Researcher: A lone tyrosine stands among the hydrophobic and acidic side chains of this largely helical site, on a helix-turn-helix conjugative transposon-like domain-containing protein from Chengkuizengella.

The target sequence is MQKEGNSNHTSEDRYFLTLVEKAKTGDKESMNEILQLFEEDILKLIKYIPMPREDANQALITEFLSLILEEPKKN

The starting nanobody is EVQLVESGGGLVQAGESLRLSCAASGSTSFIFSTGWYRQPPGKQREGVAAITFGGSTLYAESVKGRFAISKANAKNTVYLQMNSLRPEDTAVYYCKVDRFSREYWGQGTQVTVSS

Predicted starting complex, target first:
Amino acid sequence: MQKEGNSNHTSEDRYFLTLVEKAKTGDKESMNEILQLFEEDILKLIKYIPMPREDANQALITEFLSLILEEPKKN
Amino acid sequence: EVQLVESGGGLVQAGESLRLSCAASGSTSFIFSTGWYRQPPGKQREGVAAITFGGSTLYAESVKGRFAISKANAKNTVYLQMNSLRPEDTAVYYCKVDRFSREYWGQGTQVTVSS
Repeated sequence: MQKEGNSNHTSEDRYFLTLVEKAKTGDKESMNEILQLFEEDILKLIKYIPMPREDANQALITEFLSLILEEPKKN
Repeated sequence: EVQLVESGGGLVQAGESLRLSCAASGSTSFIFSTGWYRQPPGKQREGVAAITFGGSTLYAESVKGRFAISKANAKNTVYLQMNSLRPEDTAVYYCKVDRFSREYWGQGTQVTVSS
């Protein structure tokens, strides 16, 4: 049951993980790229399903930071 | 690269319930959010509910308290439980995934609520 197809399915995963590794070591360009991706998704989401913008940003940014600064599982 | 299949639509009477499913396949790692959107007859598509990577849920005001979004990560499937349906909930319901700033849409499933 193995990893035969992981090369195509994981190329975006590997790029994203590389950005995360670099951001953890202090690379500002990698951190900015990660934040830009996430901010774009957040803005689309709250535009269509409104909630107080500051509350949405705060909660979603906390989830995001948990992903990139701690273990992949948030908690 | 992400493919989405909606199911669970149909014709029901006002006050009844339906459960929509959105099964994702392909490149499903690191999905930032999955959401449900609907297009009522003759109107623009509008957001209904969404669930984020971390499990936060968002709802349009018109469905709060009646609809519930949830996910089953082991099945790569997101559900929309729709209770207390009203005729104005009649629409084509679409699943959307946001992944790495890209949007992926399903084909849509028709929900019709008759009085």

How do they meet?

Modeller: All structures and binding changes here are computed, not measured. With each chain numbered sequentially, that tyrosine is target Tyr48, which lies against the binder's framework Tyr37. Among the binder's loops, CDR1 sets Phe30 on target Phe16 and Leu17, CDR2 reaches target Glu63 and Leu67, and CDR3 forms salt bridges with target Glu12 and Asp13.

Researcher: What happens to the binder with leucine in place of Gly26 and isoleucine in place of Phe32 in CDR1, plus leucine in place of Gly54 in CDR2?

Modeller: Predicted binding is greatly reduced. Phe32 originally rests on target Phe38 and Asp41, while the glycines make little or no contact. The candidate has no reliable bound arrangement, so the cause is unclear.

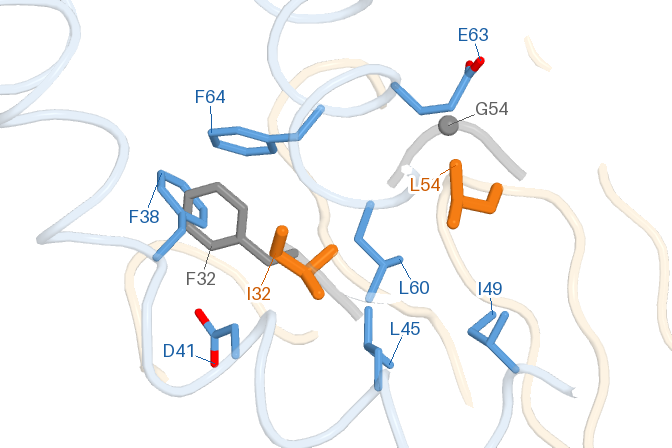
Isoleucine in place of Phe32 and leucine in place of Gly54 near target Phe38, Asp41 and Glu63, with old side chains gray, new ones orange and target residues blue. The close-ups each come from a single predicted structure, whose polar contacts are dashed; some don't hold up in repeat predictions, and the text doesn't count them.

Researcher: And methionine in place of Phe53 with asparagine in place of Gly55, both in CDR2?

Modeller: Predicted affinity rises, making this the running best. Phe53 touches target Leu67, whereas flexible Met53 reaches target Phe64 too. Position 55 only grazes target Glu63 either way. Binder Phe32 and Tyr37 also gain target Leu45 and Ile49, respectively, so broader hydrophobic packing may explain the pair's benefit.

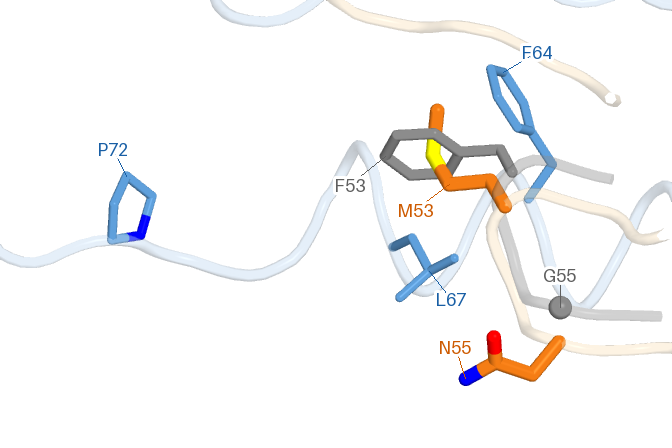
Methionine in place of Phe53 and asparagine in place of Gly55, near target Phe64 and Leu67.

Researcher: What about phenylalanine in place of both Met53 and Gly54?

Modeller: That underperforms badly in silico. In the running best, Met53 covers target Phe64 and Leu67, and the Gly54 backbone hydrogen-bonds to target Glu63. Adjacent rings might crowd each other, but there is no dependable pose to show it.

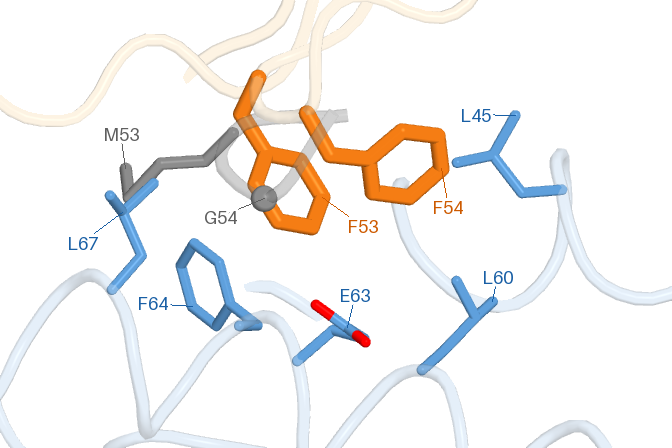
Phenylalanine in place of Met53 and Gly54, near target Glu63, Phe64 and Leu67.

Researcher: How about glutamine in place of Ser33 in CDR1 and aspartate in place of Lys96 in CDR3?

Modeller: Predicted affinity falls. Position 33 stays against target Leu45, and position 96 trades a hydrogen bond to target Lys44's backbone for a salt bridge with its side chain. However, framework contacts with target Tyr48, Ile49 and Met51 are lost, and binder Glu1 approaches the like-charged target Glu12. These costs may outweigh the bridge.

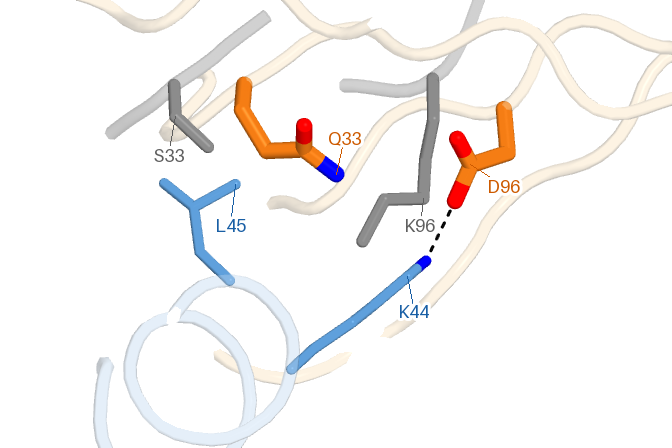
Aspartate in place of Lys96 and glutamine in place of Ser33, near target Lys44 and Leu45.

Researcher: Aspartate in place of Phe32, with methionine in place of Phe100 in CDR3?

Modeller: The pair is predicted to be severely damaging, and cannot be placed with confidence. Phe32 normally nestles against target Asp41, Ile42, Leu45 and Phe64, and Phe100 against target Glu12 and Phe16. A carboxylate probably suits neither the hydrophobic patch nor the neighbouring Asp41.

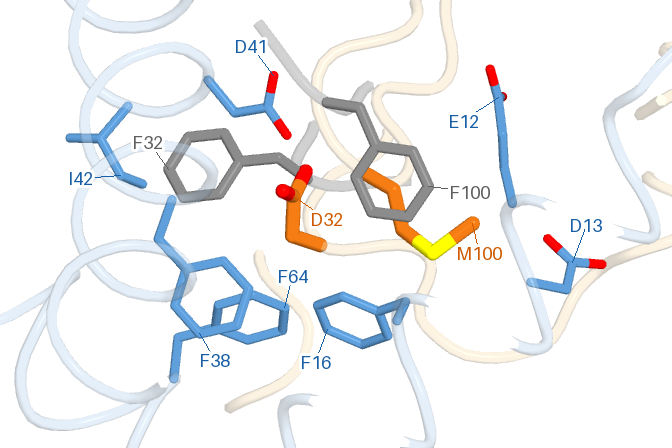
Aspartate in place of Phe32 and methionine in place of Phe100, near target Phe16, Asp41 and Phe64.

Researcher: Tyrosine in place of Phe30 in CDR1, and phenylalanine in place of Ser101 in CDR3?

Modeller: Predicted binding drops sharply, with no trustworthy pose. Phe30 lies on target Phe16 and Leu17, while Ser101 hydrogen-bonds to target Asp41 and the backbone of Leu37. A ring at 101 removes a hydroxyl and may not fit, though the tyrosine could also contribute.

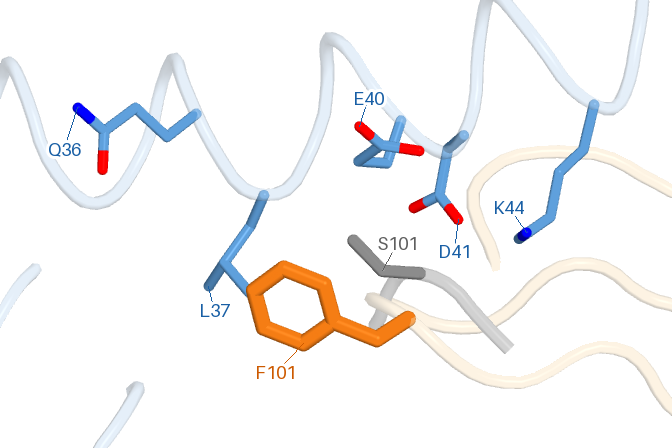
Phenylalanine in place of Ser101, overlaid on the earlier pose near target Leu37, Glu40 and Asp41.

Researcher: What comes of threonine in place of Ser33 and phenylalanine in place of Gly54?

Modeller: This candidate outperforms the running best in silico and replaces it. Where glycine offers a backbone hydrogen bond, Phe54 spreads across target Leu60, Glu63, Phe64 and Leu67. The binder shifts: position 33 leaves target Leu45, Thr52 takes it up, and Leu58 replaces Tyr37 against target Tyr48. Burying the ring plausibly helps. Since Phe54 fares poorly alongside Phe53 and Ser33, its value seems to depend on context.

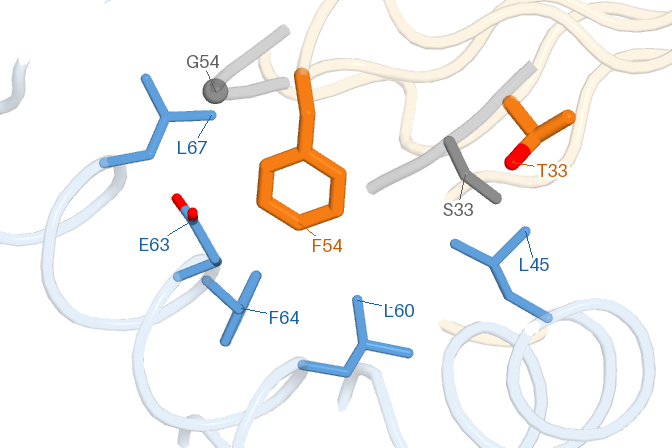
Phenylalanine in place of Gly54 and threonine in place of Ser33, near target Leu45, Leu60 and Phe64.

Researcher: Take arginine in place of Ser29 in CDR1, threonine in place of Phe54, and isoleucine in place of framework Leu58.

Modeller: Predicted affinity falls steeply. Arg29, like serine, only brushes the target, and Ile58 stays on target Tyr48. Thr54 hydrogen-bonds to target Glu63 but abandons Leu60, Phe64 and Leu67, which makes lost hydrophobic cover the likeliest cause.

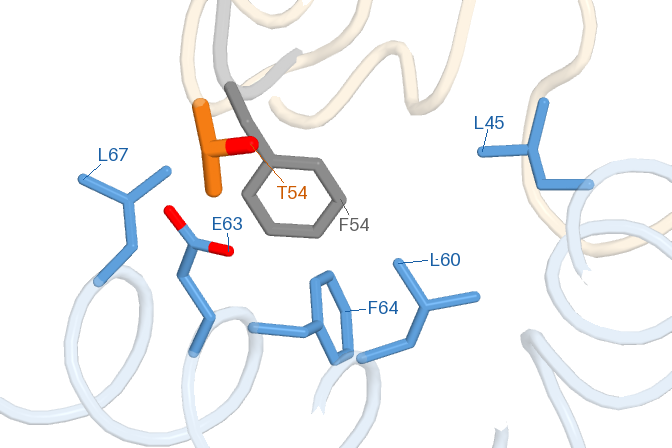
Threonine in place of Phe54, near target Leu60, Glu63, Phe64 and Leu67.

Researcher: Within CDR3, what about threonine in place of Asp98 and isoleucine in place of Phe100?

Modeller: Together they are predicted to be very damaging. Asp98 pairs with target Lys44, and Phe100 contacts target Glu12, Phe16 and Phe38. Losing either the charge or the flat ring could matter, but no credible complex emerges to distinguish them.

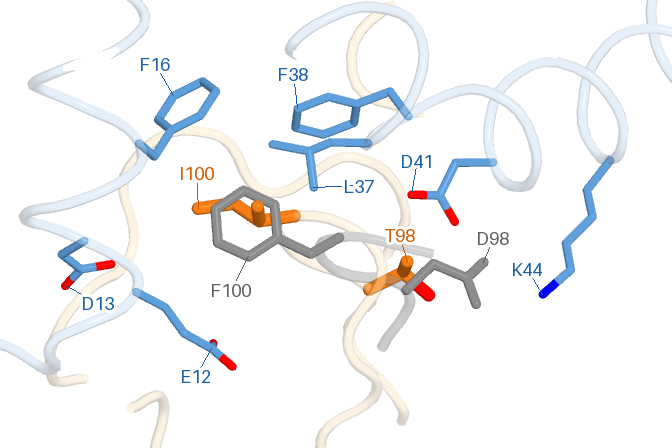
Isoleucine in place of Phe100 and threonine in place of Asp98, near target Phe16, Phe38 and Lys44.

Researcher: In the same loop, tyrosine in place of Arg99 and glutamate in place of Arg102?

Modeller: Predicted binding is much reduced, and the placement becomes uncertain. Both arginines form salt bridges with target Glu12, and Arg99 also with Asp13. Removing one positive charge and reversing the other probably spoils the match to this acidic patch.

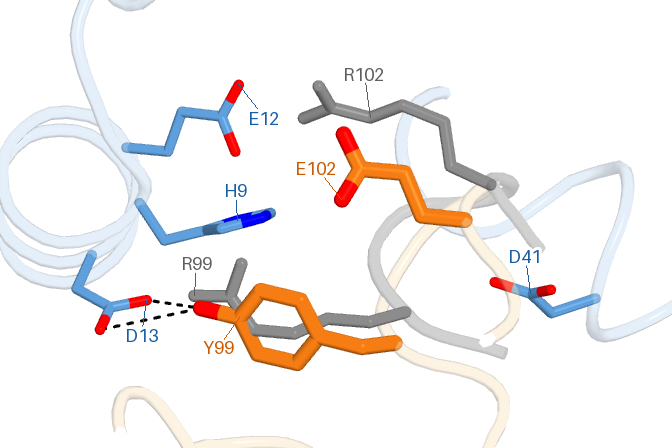
Tyrosine in place of Arg99 and glutamate in place of Arg102, near target Glu12 and Asp13.

Researcher: And alanine in place of Thr28 and aspartate in place of Ser29 in CDR1, with lysine in place of Arg99?

Modeller: The combination is predicted to be advantageous and becomes the running best. Asp29 gains packing and a hydrogen bond with target His9, despite the nearby negative charge of target Asp13. Lys99 keeps the bridge to Asp13 but loses target Glu12, and binder Phe30 now touches Asp13 too. Position 28 makes no lasting contact either way. The new CDR1 contacts may be responsible, although no mutation is isolated.

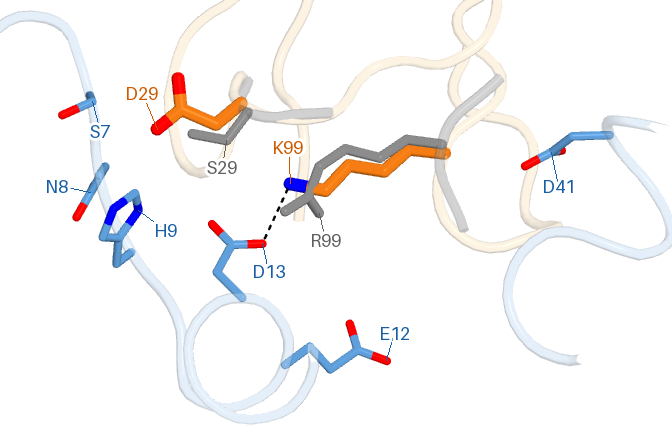
Lysine in place of Arg99 and aspartate in place of Ser29, near target His9, Glu12 and Asp13.

Researcher: How do lysine in place of Ser101 and tyrosine in place of Arg102 fare?

Modeller: They underperform heavily in silico, without a convincing pose. Ser101 hydrogen-bonds to the target backbone at Leu37, Glu39 and Glu40, a close fit that long lysine is unlikely to reproduce. Tyrosine also cannot keep Arg102's salt bridge to target Glu12.

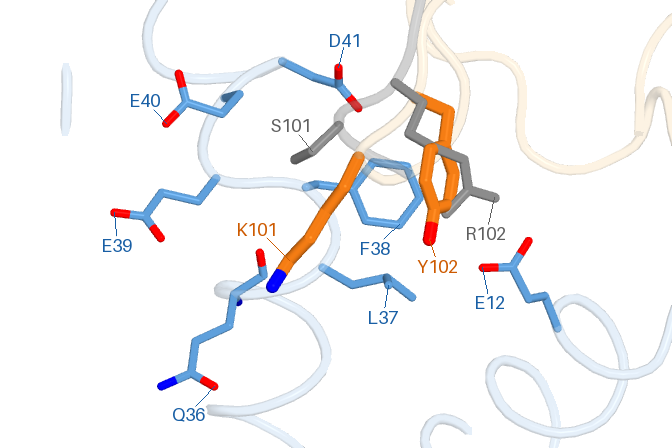
Lysine in place of Ser101 and tyrosine in place of Arg102, overlaid on the earlier pose near target Glu12 and Leu37.

Researcher: Glutamine in place of Ser27 in CDR1, glycine in place of Asp98, and asparagine in place of Arg102?

Modeller: Predicted binding is reduced. Position 27 still touches target Thr10, but the other mutations remove salt bridges to target Lys44 and Glu12. The binder also moves, drawing its Phe32 from target Ile42, Leu45 and Phe64 toward Phe16 and Leu37. Both effects may count.

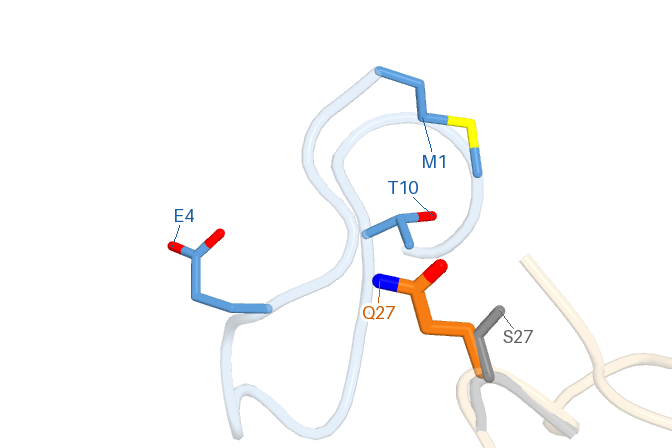
Glutamine in place of Ser27 near target Thr10, with the old binder overlaid on the new pose.

Researcher: What about histidine in place of Ser27 and isoleucine in place of Phe32?

Modeller: Predicted affinity falls a long way. The pose shifts, and His27 loses target Thr10. Ile32 keeps target Phe38 and Asp41 but misses Ile42, Leu45 and Phe64, while hydrogen bonds from binder Asp29 and the Ser101 backbone disappear. This suggests position 32 needs reach as well as hydrophobicity.

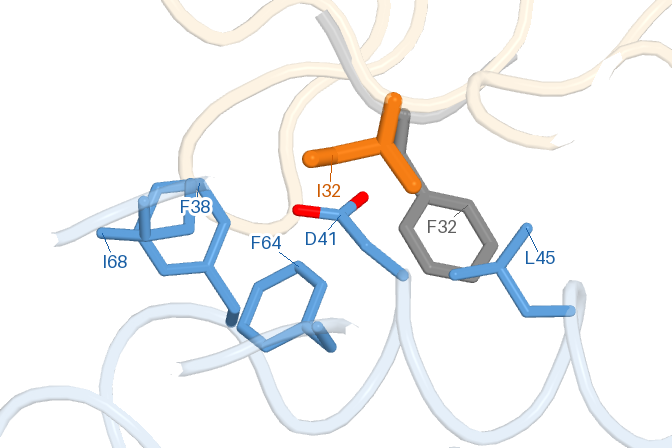
Isoleucine in place of Phe32 near target Phe38, Leu45 and Phe64, with the old binder overlaid on the new pose.

Researcher: Glycine in place of both Phe32 and Asp98, with proline in place of Ser101?

Modeller: These are predicted to be highly damaging, leaving no reliable pose. They remove the ring against target Phe38, the charge paired with target Lys44, and the serine hydroxyl and backbone NH near target Leu37. Any of those losses could matter.

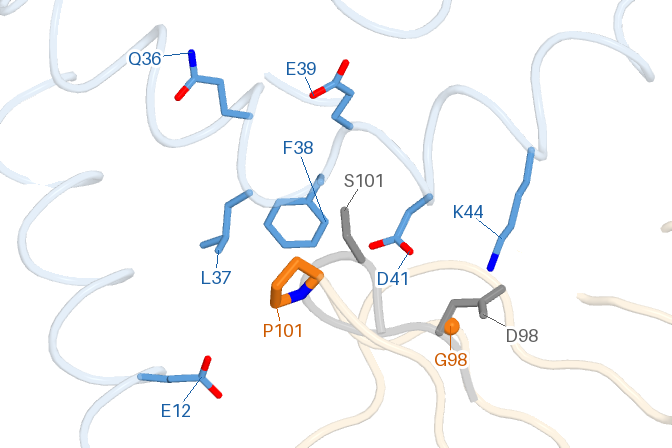
Proline in place of Ser101 and glycine in place of Asp98, overlaid on the earlier pose near target Leu37 and Lys44.

Researcher: Valine in place of Thr52 in CDR2, with asparagine in place of Ser101?

Modeller: Predicted binding is far weaker, and the new contacts are uncertain. Valine resembles Thr52 in shape and might still meet target Leu45. Asparagine, though polar, may be too large for serine's niche along target Leu37 to Asp41, but the mutations cannot be judged separately.

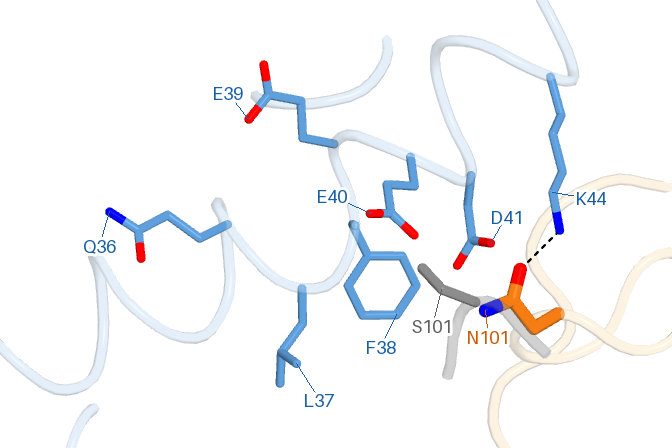
Asparagine in place of Ser101, near target Leu37, Glu39, Glu40 and Asp41.

Researcher: Which design is best overall?

Modeller: It carries Ala28, Asp29, Thr33, Met53, Phe54, Asn55 and Lys99. Its predicted binding is greatly improved over the start, with moderate confidence in the modelled interface.

Its sequence is EVQLVESGGGLVQAGESLRLSCAASGSADFIFTTGWYRQPPGKQREGVAAITMFNSTLYAESVKGRFAISKANAKNTVYLQMNSLRPEDTAVYYCKVDKFSREYWGQGTQVTVSS

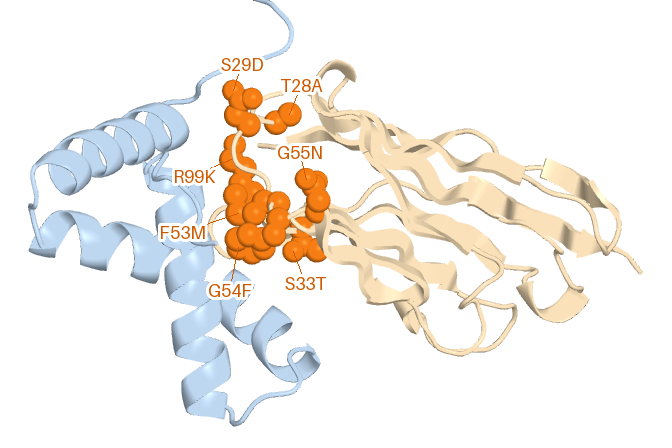
The final complex, with the target pale blue, the binder pale orange and side chains that differ from the start as orange spheres.

Researcher: What does this target want from a binder?

Modeller: The predictions favor broad hydrophobic coverage: binder Phe30 and Phe100 around target Phe16, binder Phe32 spanning target Phe38 to Phe64, and flexible Met53 beside aromatic Phe54 over target Phe64 and Leu67. Around that core, they favor a small hydrogen-bonding serine at 101, positive charges at 99 and 102 facing target Asp13 and Glu12, and aspartates at 29 and 98 facing target His9 and Lys44.

They disfavor shrinking the rings at 32, 54 or 100, pairing phenylalanines at 53 and 54, enlarging Ser101, or stripping CDR3 of its salt bridges. Because the mutations come in groups, each positional preference remains an inference.